An aspartate at the end of a helix, just ahead of a short tyrosine-proline loop, marked this site on RecX, a regulatory protein from Bacteroidales. The binder was a nanobody. Structures and binding outcomes alike were predicted, and none was measured.

Target sequence: MEKKIRVEKAYERMARLCSRKECCTSDIRQRLSRMELSDKAMESIILKLKQEQYIDEERFIQSFINDKLRFNKWGRKKIEAALLQKQLPREMIDNSFSDYPEEALYSSLPDLLKKKWRSVKGNTPYEKKAKLVRYALSKGFSMREIDKCLNDLPLSERENET

Starting nanobody: QVQLQESGGGLVQPGGSLRLSCAASGFTFRIRNMRWYRQAPGEEREFVAFITSRGDFTNYADSVKGRFTISRDNGKNTLYLQMNSLKPEDTAVYFCVAKNSLGNESWGQGTQVTVSS

Numbering is sequential along each chain, with no antibody scheme. The aspartate, target D99, faced the binder's CDR1 and CDR3 loops. CDR3 also reached the target's helical E58, Q62 and N95, while CDR2 spanned target N66, R70 and Y100 to S107. All swaps were in the binder, and each mutant was built from and compared with the best so far, the working design.

## Mutant 1: F50V and L102Y

In CDR2, F50 rested against target P101; in CDR3, L102 only grazed target N95. With both swapped, the modelled interaction got stronger, and this became the working design. V50 still met the proline, while Y102 lay against target E58 and M92. The broad ring plausibly covered more surface, though this pair alone could not assign credit.

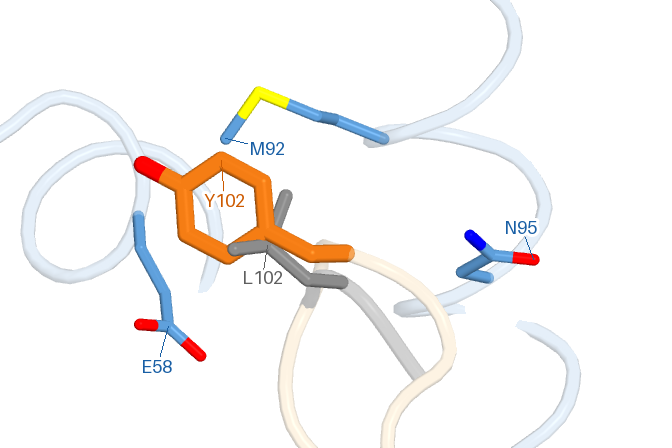
L102Y near target E58, M92 and N95, with the old side chain gray, the new one orange and target residues blue. Only one of the repeated predictions is pictured each time, with dashes for its possible hydrogen bonds; the discussion ignores those that don't recur across predictions.

## Mutant 2: S101G

CDR3's S101 hydrogen-bonded to target Q62 and S96, made backbone bonds to E58 and N95, and touched E58 and M92. Glycine ranked far worse. Only the backbone bond to target E58 survived, suggesting that the small hydroxyl side chain had anchored the loop.

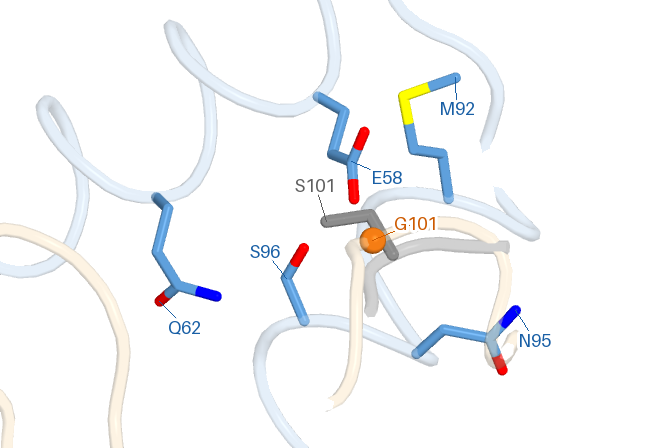
S101G with target E58, Q62, M92, N95 and S96.

## Mutant 3: N33W

N33, in CDR1, sat against target Y100. The modelled interaction became much weaker with tryptophan, and no reliable placement emerged. The indole may have been too bulky here.

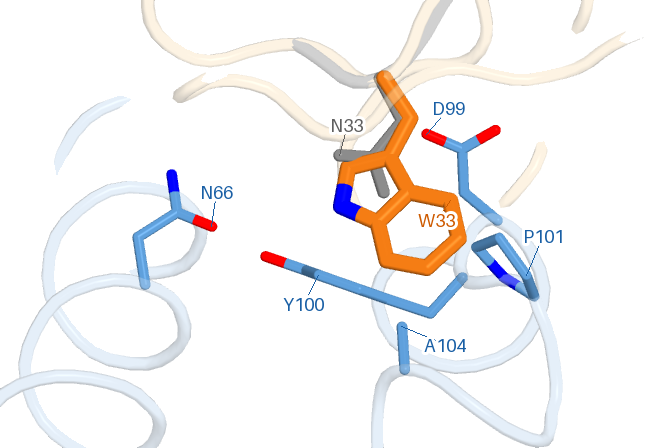
N33W, overlaid on the earlier pose, near target D99, Y100 and P101.

## Mutant 4: N33S

Serine next replaced the same asparagine beside target Y100. It ranked far worse. S33 hydrogen-bonded to the side chain and backbone of target D99 but no longer leaned on Y100, and binder S101 lost target M92. Added hydrogen bonds apparently could not replace asparagine's fit.

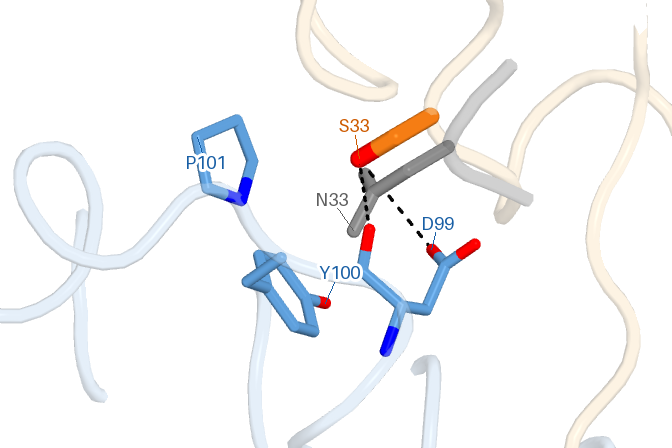
N33S beside target D99, Y100 and P101.

## Mutant 5: F57S

The ring of CDR2's F57 spread across target P101, E103, A104 and S107. Serine left the modelled interaction much weaker. It merely brushed target A104, probably offering too little nonpolar surface.

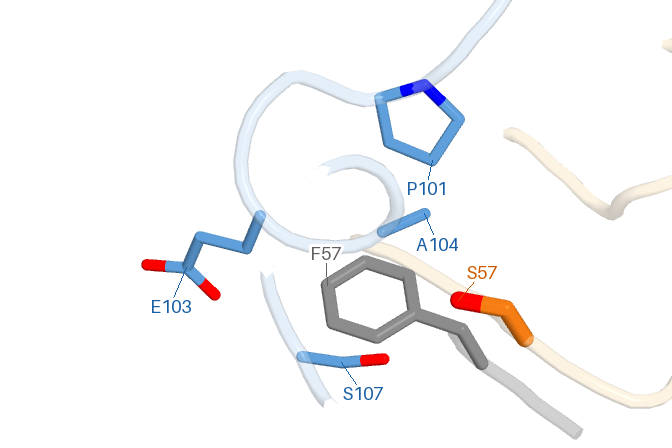
F57S with target P101, E103, A104 and S107.

## Mutant 6: F57W

Tryptophan put a larger ring on that same target patch. This mutant ranked worse. W57 kept target P101, E103 and A104 but missed S107, and binder S101 lost target M92, so the extra bulk may have disturbed the seating.

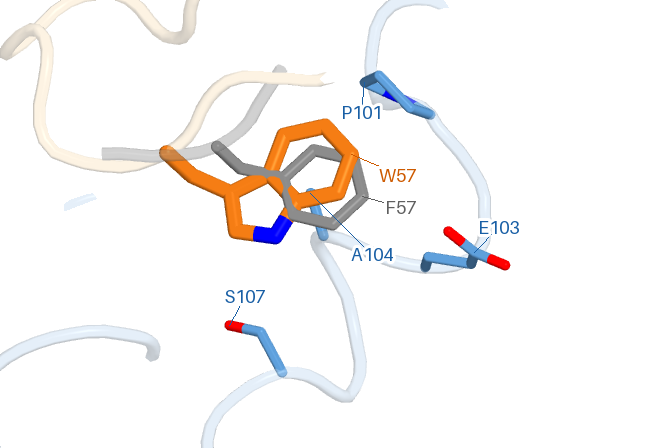
F57W facing target P101, E103, A104 and S107.

## Mutant 7: R30A and F57V

CDR1's R30, in marginal contact with target E22, was swapped along with F57, which covered the patch around target A104. The ranking was essentially unchanged, and the working design was kept. A30 made no lasting contact and V57 touched only target A104. Elsewhere, binder I31 gained a backbone bond to target Q62 and binder N100 met target E58, while binder T28 left target R59. These shifts may have compensated, but a ring at 57 was evidently not essential here.

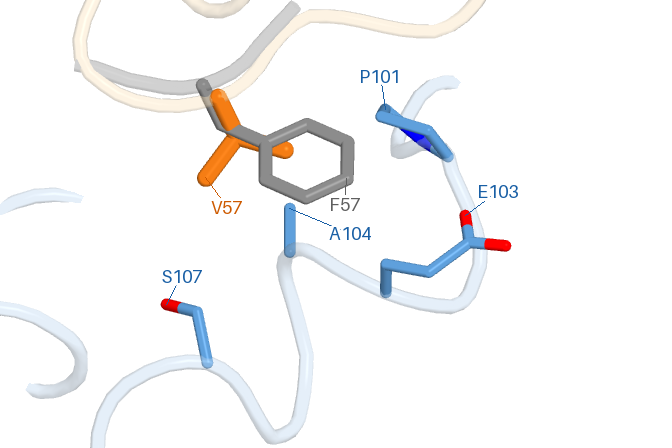
F57V near target P101, E103, A104 and S107.

## Mutant 8: R32Y and R35N

Both arginines formed salt bridges: CDR1's R32 with target E58, and R35 with target D99, whose backbone it also bonded. The double mutant ranked far worse and had no dependable pose. Removing positive charge opposite these acids was a likely cause, though neither swap was tested alone.

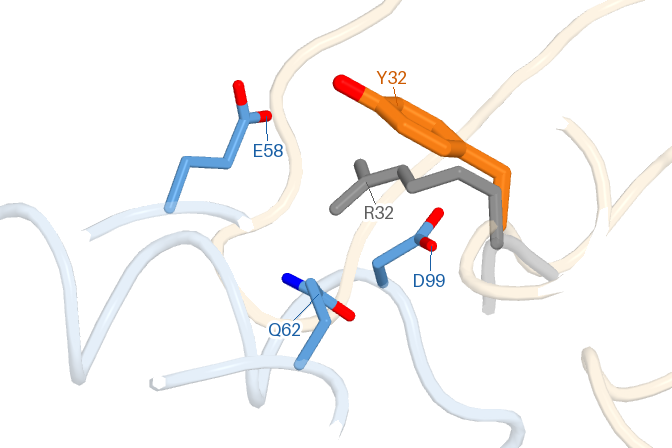
R32Y, overlaid on the earlier pose, with target E58, Q62 and D99.

## Mutant 9: R54Q

CDR2's R54 formed a salt bridge with target D67 and touched F71, but also pressed against the like-charged target R70. With glutamine the modelled interaction got stronger, and the swap joined the working design. Q54 stayed against target R70, and binder D56 gained a salt bridge to that arginine. Relieving the repulsion seemingly outweighed losing the old bridge.

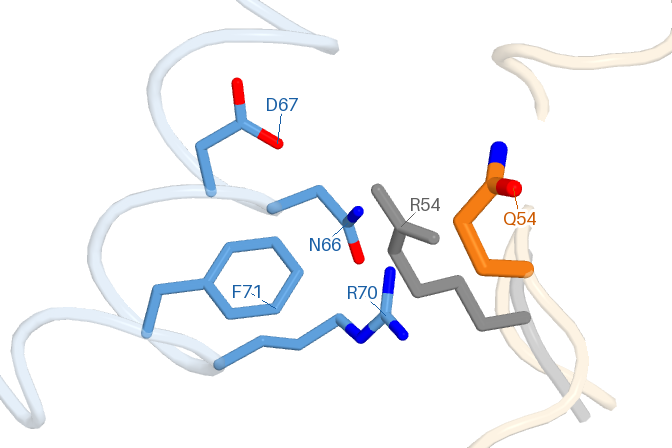
R54Q among target N66, D67, R70 and F71.

## Mutant 10: N33R

N33 now hydrogen-bonded to target D99 as well as touching Y100. Arginine ranked far worse, with no trustworthy pose. Despite the nearby acid, its long side chain may not have fitted. With serine and tryptophan also faring badly, the position seemed to need asparagine's particular size and shape.

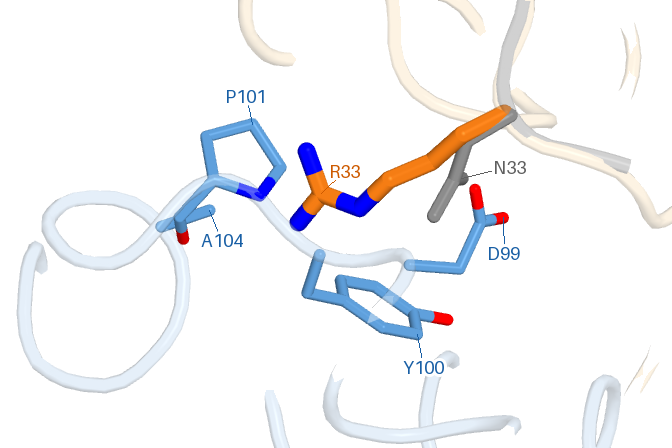
N33R, overlaid on the earlier pose, near target D99, Y100 and P101.

## Mutant 11: S53D and N100Y

CDR2's S53 lightly touched target N66, and CDR3's N100 skimmed target E58 and N95. Together the swaps made the modelled interaction much weaker. D53 bonded to target N66 and paired with R70, and the binder's new Y100 met target Q53. However, the pose shifted, costing CDR1 its contacts from T28 to target R59 and from R30 to target E22. Either swap could have displaced it.

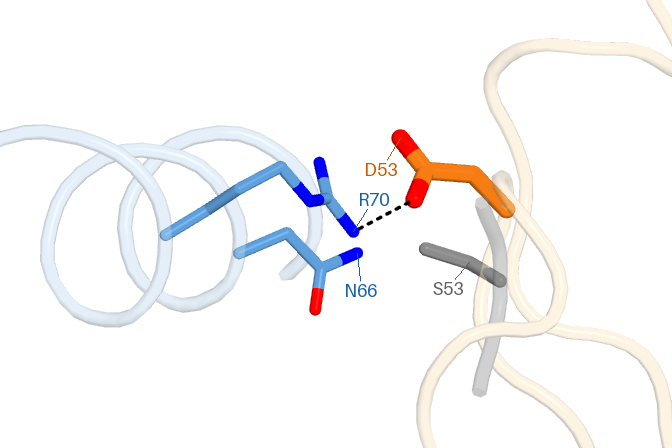
S53D with target N66 and R70.

## Mutant 12: F57G and Y102P

F57 covered the target patch around A104, while Y102 touched target M92 and made a backbone bond to N95. This pair ranked far worse, and the prediction settled on no credible pose. Glycine has no side chain, and proline restricts the backbone and cannot donate a hydrogen bond, so either could have been responsible.

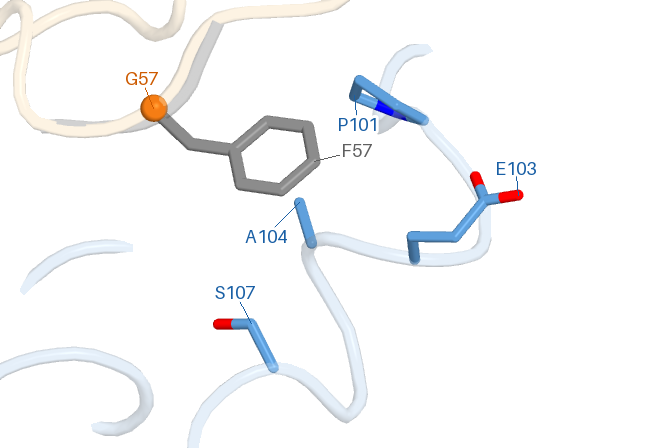
F57G, overlaid on the earlier pose, with target P101, E103, A104 and S107.

## Mutant 13: G103Q

CDR3's G103 had only a glancing contact with target N95. A much weaker modelled interaction followed. Q103 found no stable partner, and binder T28 and R30 lost target R59 and E22. Local contacts did not explain this; perhaps the loop needed glycine's flexibility.

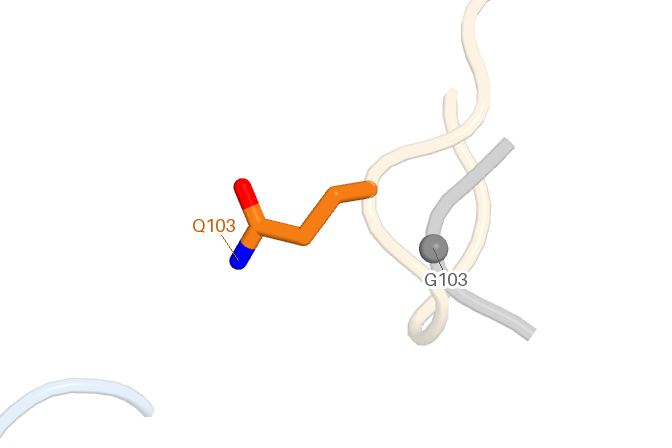
G103Q, with the old binder overlaid on the new pose and no target residue near enough to draw.

## Mutant 14: D56G

CDR2's D56 lay against target R70 in a salt bridge. Glycine ranked worse. It made no persistent contact, and although binder N33 gained a bond to the backbone of target D99, this apparently did not make up for the lost charge pair.

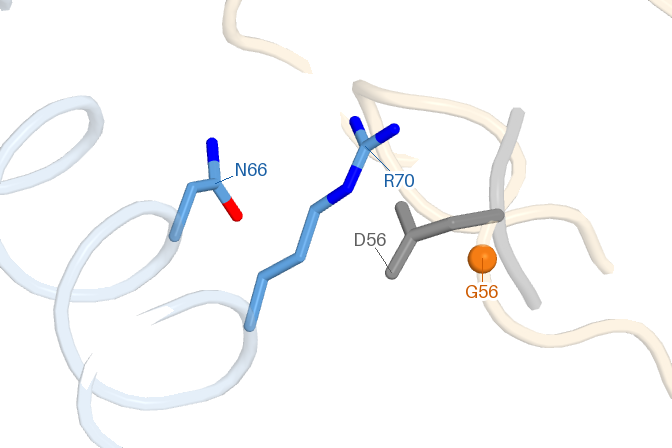
D56G near target N66 and R70.

## Mutant 15: K99Q

CDR3's K99 hydrogen-bonded to target S98 and ran alongside target D99. Glutamine weakened the modelled interaction greatly, leaving the pose uncertain. Shorter and neutral, it probably lacked the reach or charge suited to this acidic spot.

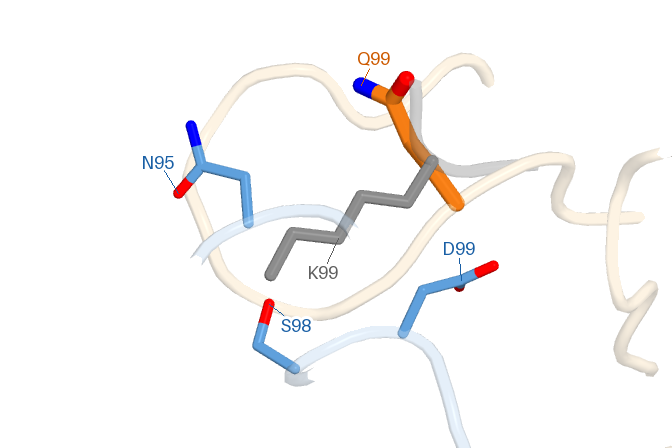
K99Q, overlaid on the earlier pose, with target N95, S98 and D99.

## Mutant 16: V50F

V50 touched target P101, and this swap restored the original phenylalanine. It ranked better and became the working design. F50 met the same proline, perhaps covering it more fully, while binder F57 let go of it. In hindsight, L102Y had probably supplied mutant 1's gain.

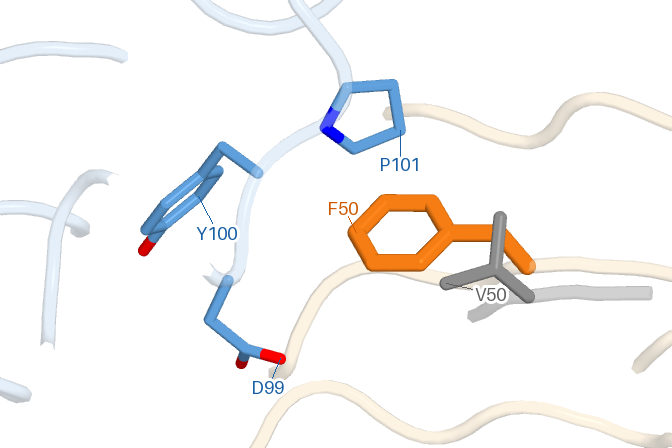
V50F beside target D99, Y100 and P101.

## Mutant 17: F57M and S101V

F57 lay over target E103, A104 and S107, and S101 held its hydrogen bonds to target E58, Q62, N95 and S96. The mutant ranked far worse. M57 touched only target A104. V101 contacted target E58, Q62 and M92 but retained only the backbone bond to N95. Losing the hydroxyl would fit mutant 2's result, although methionine may have contributed.

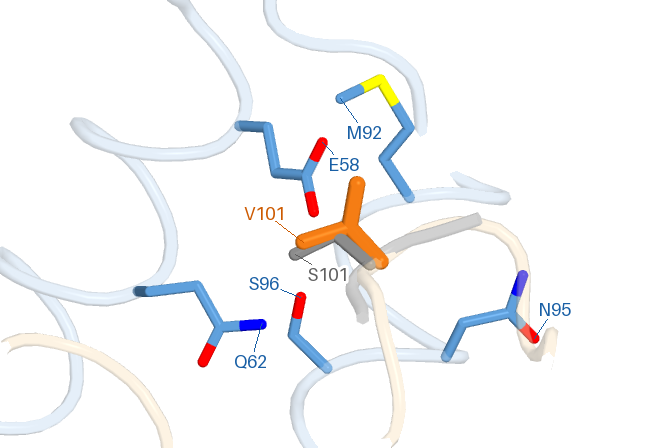
S101V with target E58, Q62, M92, N95 and S96.

## The final design

Mutant 16 was the best overall, differing from the start by R54Q and L102Y. It ranked far better than the starting nanobody, with a confidently predicted interface.

Final nanobody: QVQLQESGGGLVQPGGSLRLSCAASGFTFRIRNMRWYRQAPGEEREFVAFITSQGDFTNYADSVKGRFTISRDNGKNTLYLQMNSLKPEDTAVYFCVAKNSYGNESWGQGTQVTVSS

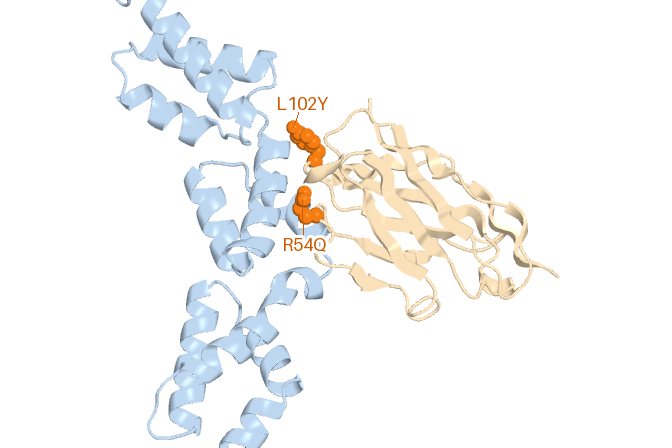
The final complex, with the target pale blue, the binder pale orange and side chains differing from the start as orange spheres.

## What RecX wanted from a binder

The predictions favored a polar core: binder N33 fitted against target D99 and Y100, K99 beside target S98 and D99, and S101 bonding to target Q62 and S96. Binder R32 and R35, opposite target E58 and D99, appeared important, though tested only together. Near target R70, they favored neutral glutamine at binder 54 and aspartate at 56.

Around that core, they favored aromatic rings: binder F50 on target P101, and probably Y102 on target E58 and M92. Phenylalanine at binder 57 suited the patch around target A104 better than serine or tryptophan, although valine was tolerated alongside R30A.

They argued against resizing binder N33, removing the S101 hydroxyl, neutralizing K99, replacing G103 with glutamine, or placing positive charge beside target R70. New hydrogen bonds or salt bridges were no guarantee of stronger predicted binding when established contacts were lost.